The target is a peptidase S24-like protein from Pseudonocardiaceae.

Target sequence: MKSLGRWPWRRLLVRGPSMVPTLRDRDVVLLRLRGSVRQGDVALVRWAQRPGQLSVKRALRRDGDGWHVEGDNAFGSTDSRELGPAEVLGVIRWRLWPKPGRLR

Starting minibinder sequence: MSEREKALIILDILFNSPSVFEELGIPPGGDVEPVIDSMLNDPFEVIARELLEKAKTLSPEEFEKELDSYYKEHPGYKPIFEDFFKEAENQ

Predicted complex (target, then binder):
Amino acid sequence: MKSLGRWPWRRLLVRGPSMVPTLRDRDVVLLRLRGSVRQGDVALVRWAQRPGQLSVKRALRRDGDGWHVEGDNAFGSTDSRELGPAEVLGVIRWRLWPKPGRLR
Amino acid sequence: MSEREKALIILDILFNSPSVFEELGIPPGGDVEPVIDSMLNDPFEVIARELLEKAKTLSPEEFEKELDSYYKEHPGYKPIFEDFFKEAENQ
Repeated sequence: MKSLGRWPWRRLLVRGPSMVPTLRDRDVVLLRLRGSVRQGDVALVRWAQRPGQLSVKRALRRDGDGWHVEGDNAFGSTDSRELGPAEVLGVIRWRLWPKPGRLR
Repeated sequence: MSEREKALIILDILFNSPSVFEELGIPPGGDVEPVIDSMLNDPFEVIARELLEKAKTLSPEEFEKELDSYYKEHPGYKPIFEDFFKEAENQ
């Protein structure tokens, strides 16, 4: 049984427009660390060439040991189209605030 | 587990878990930041803290009524917490 301090859930504050309209700046979301990612999931990701930056993108397809990920915003996302495959750190399925609900 | 126990677990996670940035040793940046409880005017946090205080003082039956009222007022949260507990029970 997991201890209360060992649960894999975390809250995150979304910044920037790259996941519009799915997520907007200042949405609060629920992250599941180390969850299995599936095609179409929104995920917390990291690129090896930018190890100090975490991003939220949609996982579109496996690519080597990682995933090709893209932001939902057609007009503004730096993602796998420029950076290549990303490491998935966790899955985001729920927005908590301001409009609680399941992400598409 | 009981509904009170589930609520207490959710509240502990929300308020006592380290941030993902602390866990990974990474400064905030990119598309995400940590949620800073003391600096936000976040109705979710305010309501969750009130529910936590009630869990400490109410009987289990009284607390279940408060939790039911909370879900009626905020219907989007119930399926989130149910999904959360379903996954936790499968661990």

All structures and binding effects described here are computed, and only experiments could confirm them.

## Mutant 1: I9L and L24I

Is there any binding penalty from I9L in the binder's helix 1 together with L24I in helix 2?

Result: Yes, a penalty is predicted. Binder I9 rests against target L4 and W7, while binder L24 only grazes target L54 and L89. The mutant cannot be placed reliably on the target, so its contacts offer no explanation, and neither replacement can be blamed alone. The starting design remains the reference, meaning the best design so far, on which each new mutant is built.

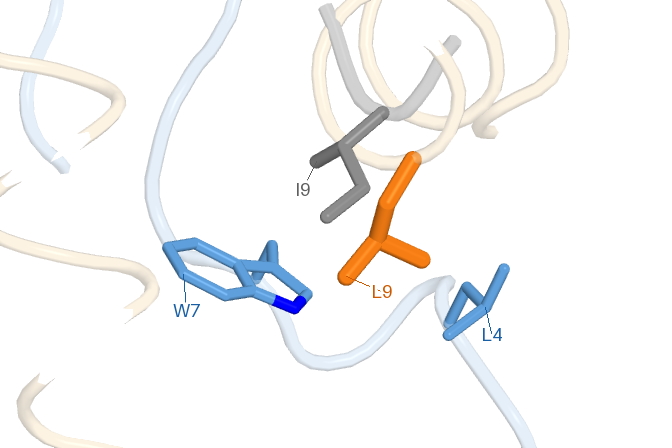
I9L beside target L4 and W7, with the old side chain gray, the new one orange and target residues blue. Only one of the repeated predictions is pictured each time, with dashes for its possible hydrogen bonds; the text goes by what most predictions agree on, which may be fewer bonds.

## Mutant 2: I36P

Would I36P, in a binder loop, make a stronger or a weaker candidate for binding?

Result: Far stronger, by prediction. Binder I36 has no consistent partner, whereas P36 sits against target L13. Proline restricts the backbone, so it may steady the loop while supplying a nonpolar contact.

Elsewhere, binder D12 trades its contact with target L4 for a hydrogen bond to W7, and binder P18 reaches target L4 and G5. Binder L14 and S17 lose their packing against target R11 and R10, respectively. I36P is carried forward into the reference.

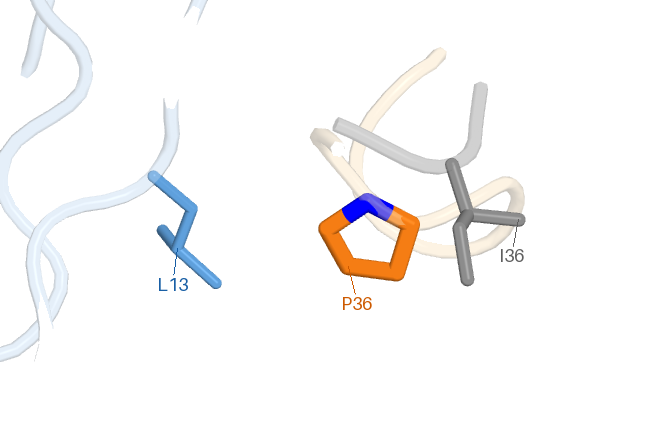
I36P with target L13.

## Mutant 3: I13N, D42N and F84L

Does the mutant with I13N in helix 1, D42N in a loop and F84L in helix 5 outperform the reference at binding?

Result: Yes, it is predicted to outperform it. Binder N13 keeps the isoleucine's contact with target W7 but gives up W9. Binder N42 still meets target W97, and the smaller L84 still reaches target W9 and L30.

Nearby, binder I10 gains target W7 and binder L14 gains target W9 and R11, although binder D12 loses its hydrogen bond and P18 some packing. Helix 1 may settle better against the target's tryptophans, but no single replacement can be credited. All three join the reference.

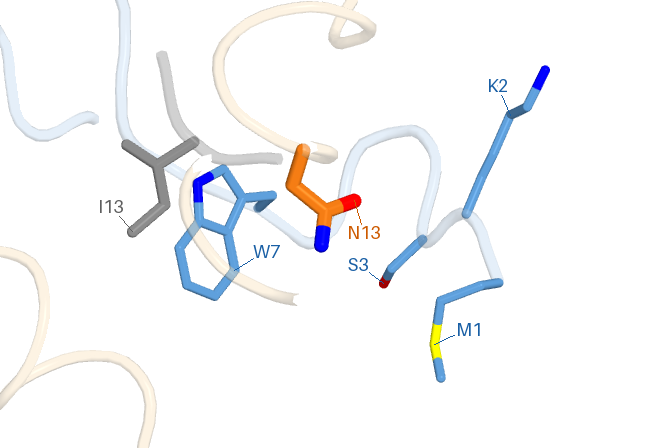
I13N with target M1, K2, S3 and W7, the old binder overlaid on the new pose.

## Mutant 4: N42S, F44R and I80F

Is the combination of N42S in a loop, F44R in helix 3 and I80F in helix 5 favourable or unfavourable for binding?

Result: Strongly unfavourable, as modelled. Binder S42 loses steady contact with target W97. Binder F44 lies against target R11 and L96, but R44 moves to target W97 and P98, hydrogen bonding to the latter's backbone. Binder F80 keeps target W94 and L96 and adds L30.

Binder L14, L24 and V32 also lose hydrophobic contacts, despite gains elsewhere. Lost aromatic packing at 44 or crowding at 80 could contribute, but the causes cannot be separated. The reference stands.

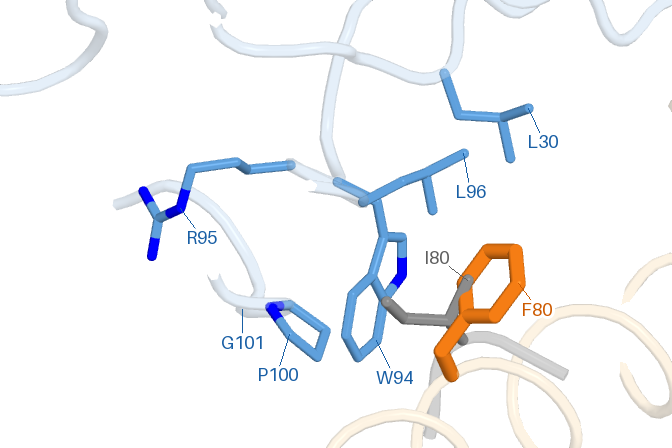
I80F with target L30, W94, R95, L96, P100 and G101.

## Mutant 5: D83E

Would you expect D83E, in helix 5, to destabilise the binder–target complex?

Result: No, predicted stability stays about the same. Like the aspartate, binder E83 touches and hydrogen bonds to target W94, and it also reaches target W9. Binder S17 loses target R10. Either length of acidic side chain seems able to serve the tryptophan, and the reference keeps D83.

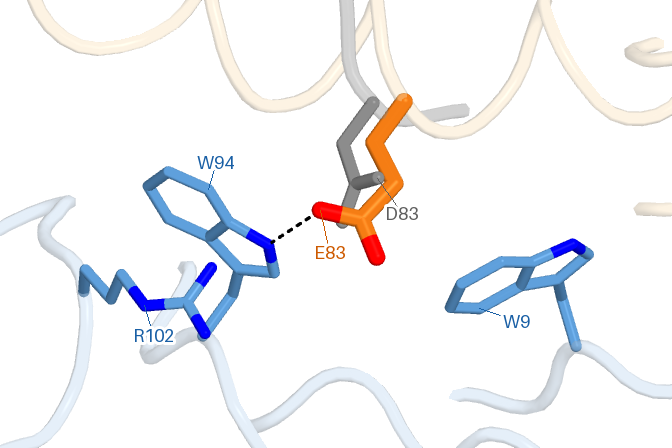
D83E with target W9, W94 and R102.

## Mutant 6: V32I and E33K

Do the loop replacements V32I and E33K carry any binding penalty?

Result: None is predicted, and no bonus either. Binder I32 retains target L12, L44 and L54 and adds V56, while binder F21 loses target L12. Binder K33 forfeits the salt bridge to target R15 but still lies against it and keeps the backbone hydrogen bond to target L13.

That backbone pairing may matter more than the charge, or gains and losses may cancel. Neither replacement is kept.

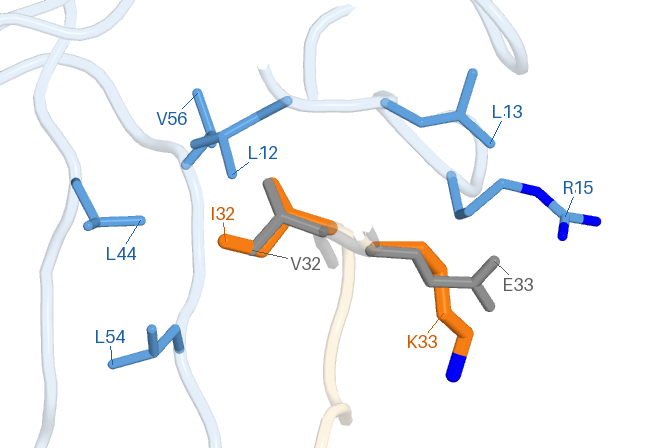
V32I and E33K with target L12, L13, R15, L44, L54 and V56.

## Mutant 7: F44Y

Would F44Y, in helix 3, give a stronger or a weaker candidate for binding?

Result: Weaker, the prediction suggests. Binder F44 contacts target R11 and L96, whereas Y44 retains only L96. Tyrosine adds just a hydroxyl, which may be awkward to accommodate here and shift the ring away from the arginine. The reference keeps F44.

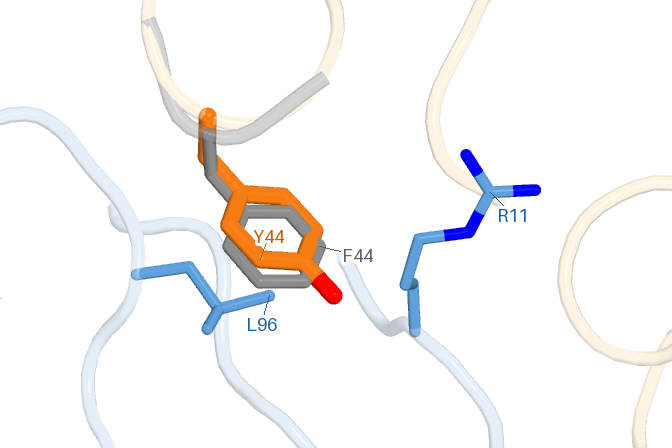
F44Y with target R11 and L96.

## Mutant 8: P43A

Does P43A, in helix 3, let the binder outperform the reference?

Result: No, they are expected to bind alike. Binder P43 leans on target W97, which A43 only brushes. This particular contact seems to contribute little, and the reference is unchanged.

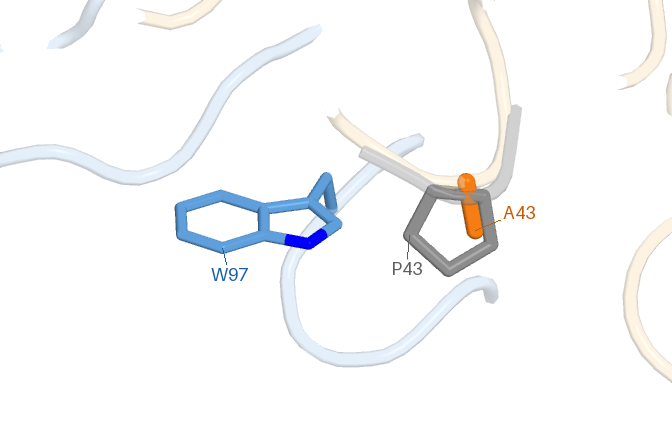
P43A with target W97.

## Mutant 9: L14F

Is L14F, in helix 1, favourable or unfavourable for binding?

Result: Neither; it looks neutral in the prediction. Binder L14 touches target W9 and R11, and F14 keeps R11 while exchanging W9 for L30. Binder V35 and D83 gain target L13 and W9, respectively, and binder S17 loses target R10. One hydrophobic arrangement appears to substitute for another, and L14 stays.

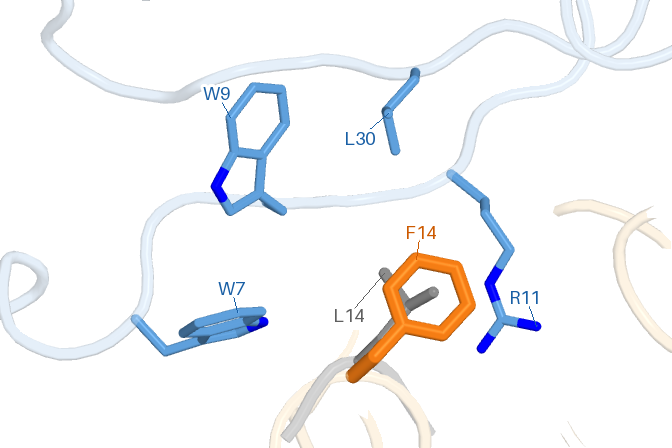
L14F with target W7, W9, R11 and L30.

## Mutant 10: Y77R and I80V

Would you expect Y77R and I80V, both in helix 5, to destabilise the complex?

Result: Yes, a large destabilisation is predicted. Binder Y77 hydrogen bonds to the backbone of target L96 and covers target L96 and P100, while R77 finds no lasting partner. The shorter binder V80 holds target W94 but loses L96.

In addition, binder R49 comes near the like-charged target R11, and binder I26 loses target G52. Uncovering target L96 is a plausible cause, though each replacement's share is unknown. Neither is kept.

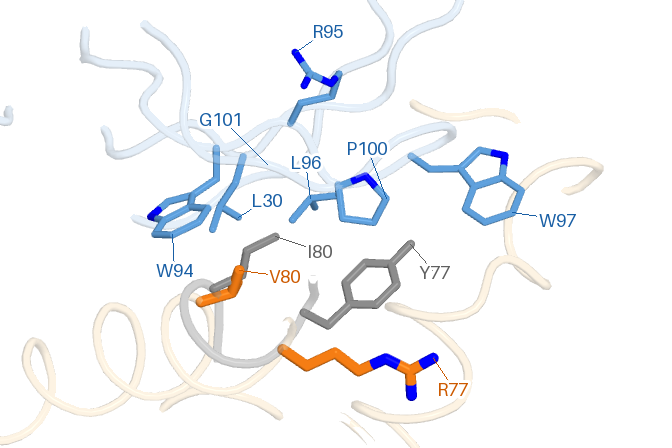
Y77R and I80V with target L30, W94, R95, L96, W97, P100 and G101.

## Mutant 11: I10A and D31L

Is there any binding penalty from I10A in helix 1 together with D31L in a loop?

Result: None; the prediction is a bonus. Binder A10 still touches target W7 despite its smaller size. Binder L31 loses the aspartate's salt bridge to target K57 and its backbone hydrogen bond to target L54. It keeps the backbone pairing with target R15 and the contact with S55, and adds Q53.

Binder D83 gains packing against target W9 and binder E87 a hydrogen bond to it, while binder V32 loses target L12. The salt bridge appears dispensable, but the contacts do not show which replacement helps. Both enter the reference.

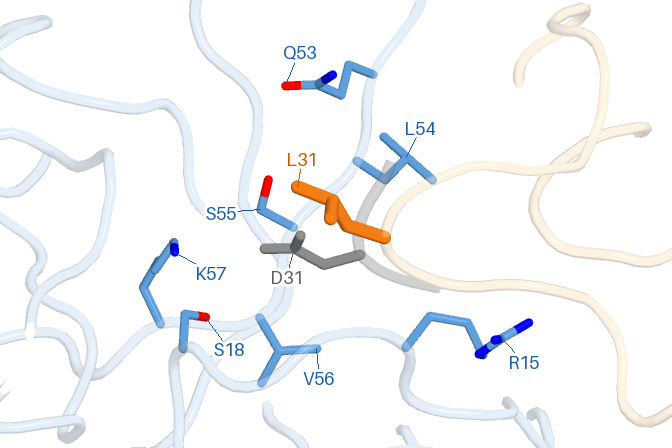
D31L with target R15, S18, Q53, L54, S55, V56 and K57.

## Mutant 12: S17W and G76M

Would S17W in a loop, with G76M in helix 5, make a stronger or a weaker candidate?

Result: Neither; its computed binding seems equivalent. Binder W17 extends the serine's contact with target R10 to G5, R6 and W7. Binder M76 settles against target P100, which glycine scarcely reaches.

Binder L14 gains a backbone hydrogen bond to target R11, but binder R49 brings a like charge near that arginine, and binder I9 loses target W7. The extra bulk brings no evident net benefit and is not retained.

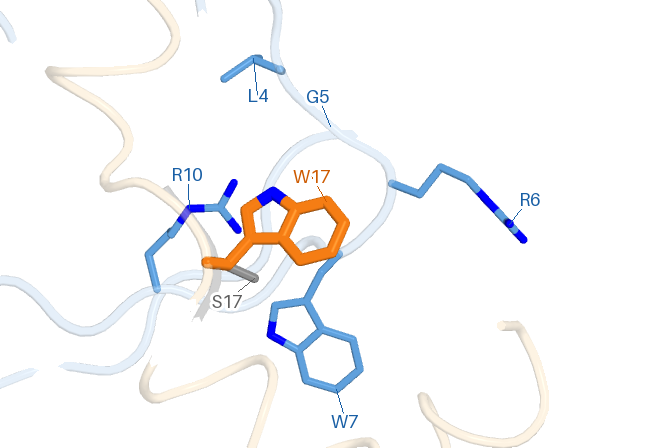
S17W with target L4, G5, R6, W7 and R10.

## Mutant 13: L14D, G76Y and E87L

Does the mutant with L14D in helix 1, plus G76Y and E87L in helix 5, outperform the reference at binding?

Result: No, it is predicted to underperform. Binder D14 leaves target R11, touching P8 and W9 and hydrogen bonding to the W9 backbone. Binder Y76 reaches target P100. Binder L87 lies against target W9, R32 and W94 but cannot make the glutamate's hydrogen bond to W9 or salt bridge to R32.

Binder I9, A10 and N13 all lose target W7, while binder L11 and F15 gain target W9. A charge at 14 may displace helix 1, and the lost polar bonds at 87 may also cost. The reference stands.

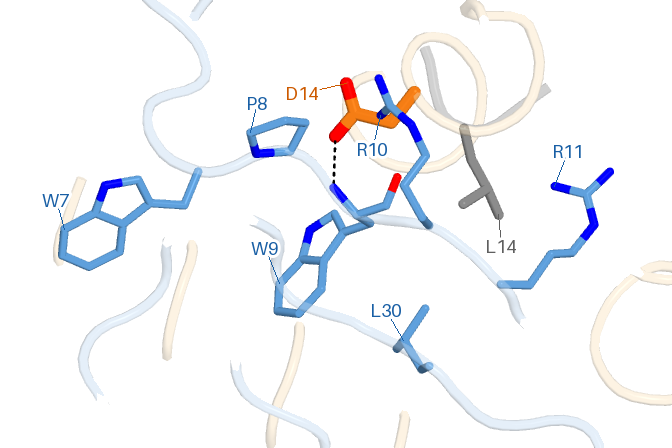
L14D with target W7, P8, W9, R10, R11 and L30.

## Mutant 14: L31D, M39F and E87D

Are the loop replacements L31D and M39F, together with E87D in helix 5, favourable or unfavourable for binding?

Result: Neither; the set is modelled as neutral. Binder D31 recovers the salt bridge to target K57 and backbone pairing with L54, and hydrogen bonds to the V56 backbone. Binder F39 adds target R26 to the methionine's partners, L13 and W97. Binder D87 keeps its polar bonds with less packing.

Restoring aspartate at 31 has no net cost in this company, which cautions against crediting leucine alone for mutant 11. None of these replacements is carried forward.

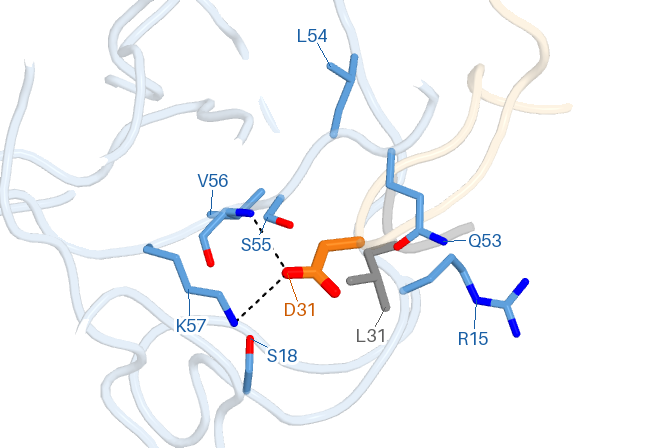
L31D with target R15, S18, Q53, L54, S55, V56 and K57.

## Mutant 15: E45D

Would you expect E45D, in helix 3, to destabilise the complex?

Result: No, its computed stability is much the same. Binder D45 preserves the salt bridge to target R11 but no longer lies along that residue. Binder F44 picks up contact with target R11, while binder V35 loses target V28. Keeping the charge pair may be enough, and the reference retains E45.

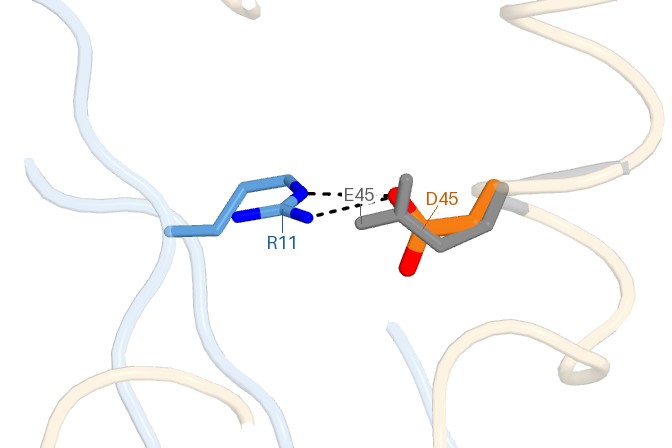
E45D with target R11.

## Mutant 16: L24E

Does L24E, in helix 2, bring any binding penalty?

Result: None is expected, and no bonus either. Binder L24 touches target L54, whereas E24 forms a salt bridge with target R46. Binder V20 shifts from target L33 to L54, perhaps making up for the departed leucine. The reference keeps L24.

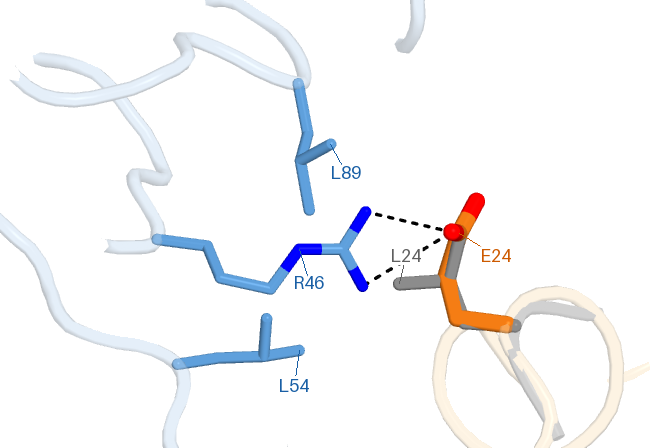
L24E with target R46, L54 and L89.

## Mutant 17: E87D

Would E87D alone, in helix 5, give a stronger or a weaker candidate for binding?

Result: Neither; it is predicted to be equivalent. Binder D87 loses packing against target P8 and W9, yet keeps the W7 contact, the hydrogen bond to W9 and the salt bridge to R32. As in mutant 14, the carboxylate seems to matter more than side-chain length. E87 stays.

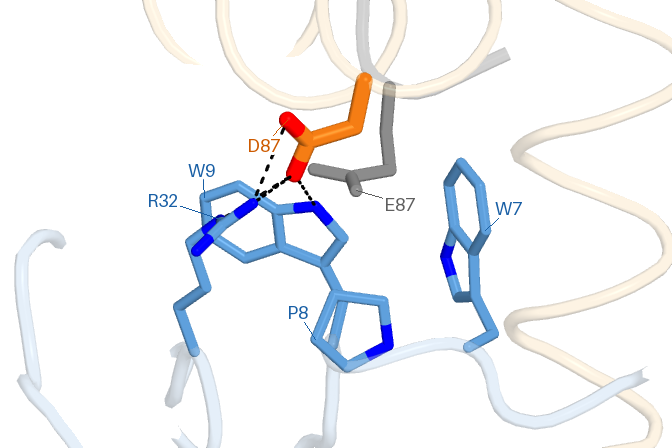
E87D with target W7, P8, W9 and R32.

## What this target wants from a binder

The best design overall is mutant 11, which carries I10A, I13N, D31L, I36P, D42N and F84L. It is predicted to bind far better than the start, with a confidently modelled interface.

Final sequence: MSEREKALIALDNLFNSPSVFEELGIPPGGLVEPVPDSMLNNPFEVIARELLEKAKTLSPEEFEKELDSYYKEHPGYKPIFEDLFKEAENQ

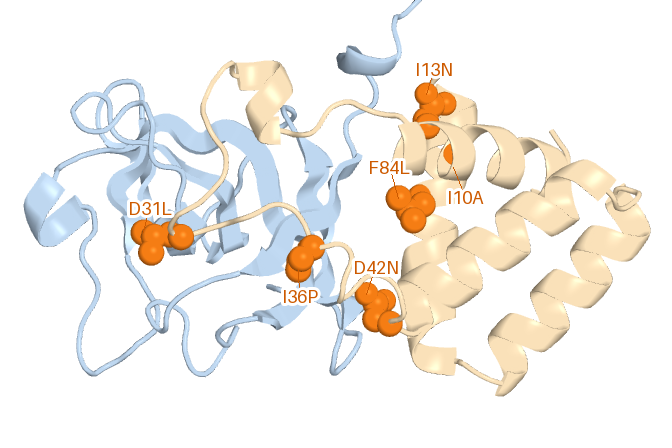
The whole final complex, with the target pale blue, the binder pale orange and side chains that differ from the start as orange spheres.

The predictions favour a binder loop that pairs its backbone at 31 and 33 with target R15 and L13, sets a branched hydrophobic residue at 32 against target L44 and L54, and places proline at 36 against target L13. That proline is the only large gain traceable to one replacement.

Around target W94, L96 and P100, they favour phenylalanine at binder position 44, tyrosine at 77 and isoleucine at 80, although only 44 is tested alone. Near target W7, W9 and R11, they favour close contact with helix 1 and a hydrophobic residue at binder position 14. Either aspartate or glutamate suits binder positions 45, 83 and 87, facing target R11, W94 and R32, respectively.

The predictions argue against tyrosine at binder position 44, against pairing I9L with L24I, and against combinations that strip contacts from target L96 or pull helix 1 off target W7. Binder positions 24, 31, 33 and 43 appear more tolerant, and added bulk or a new salt bridge does not necessarily improve predicted binding.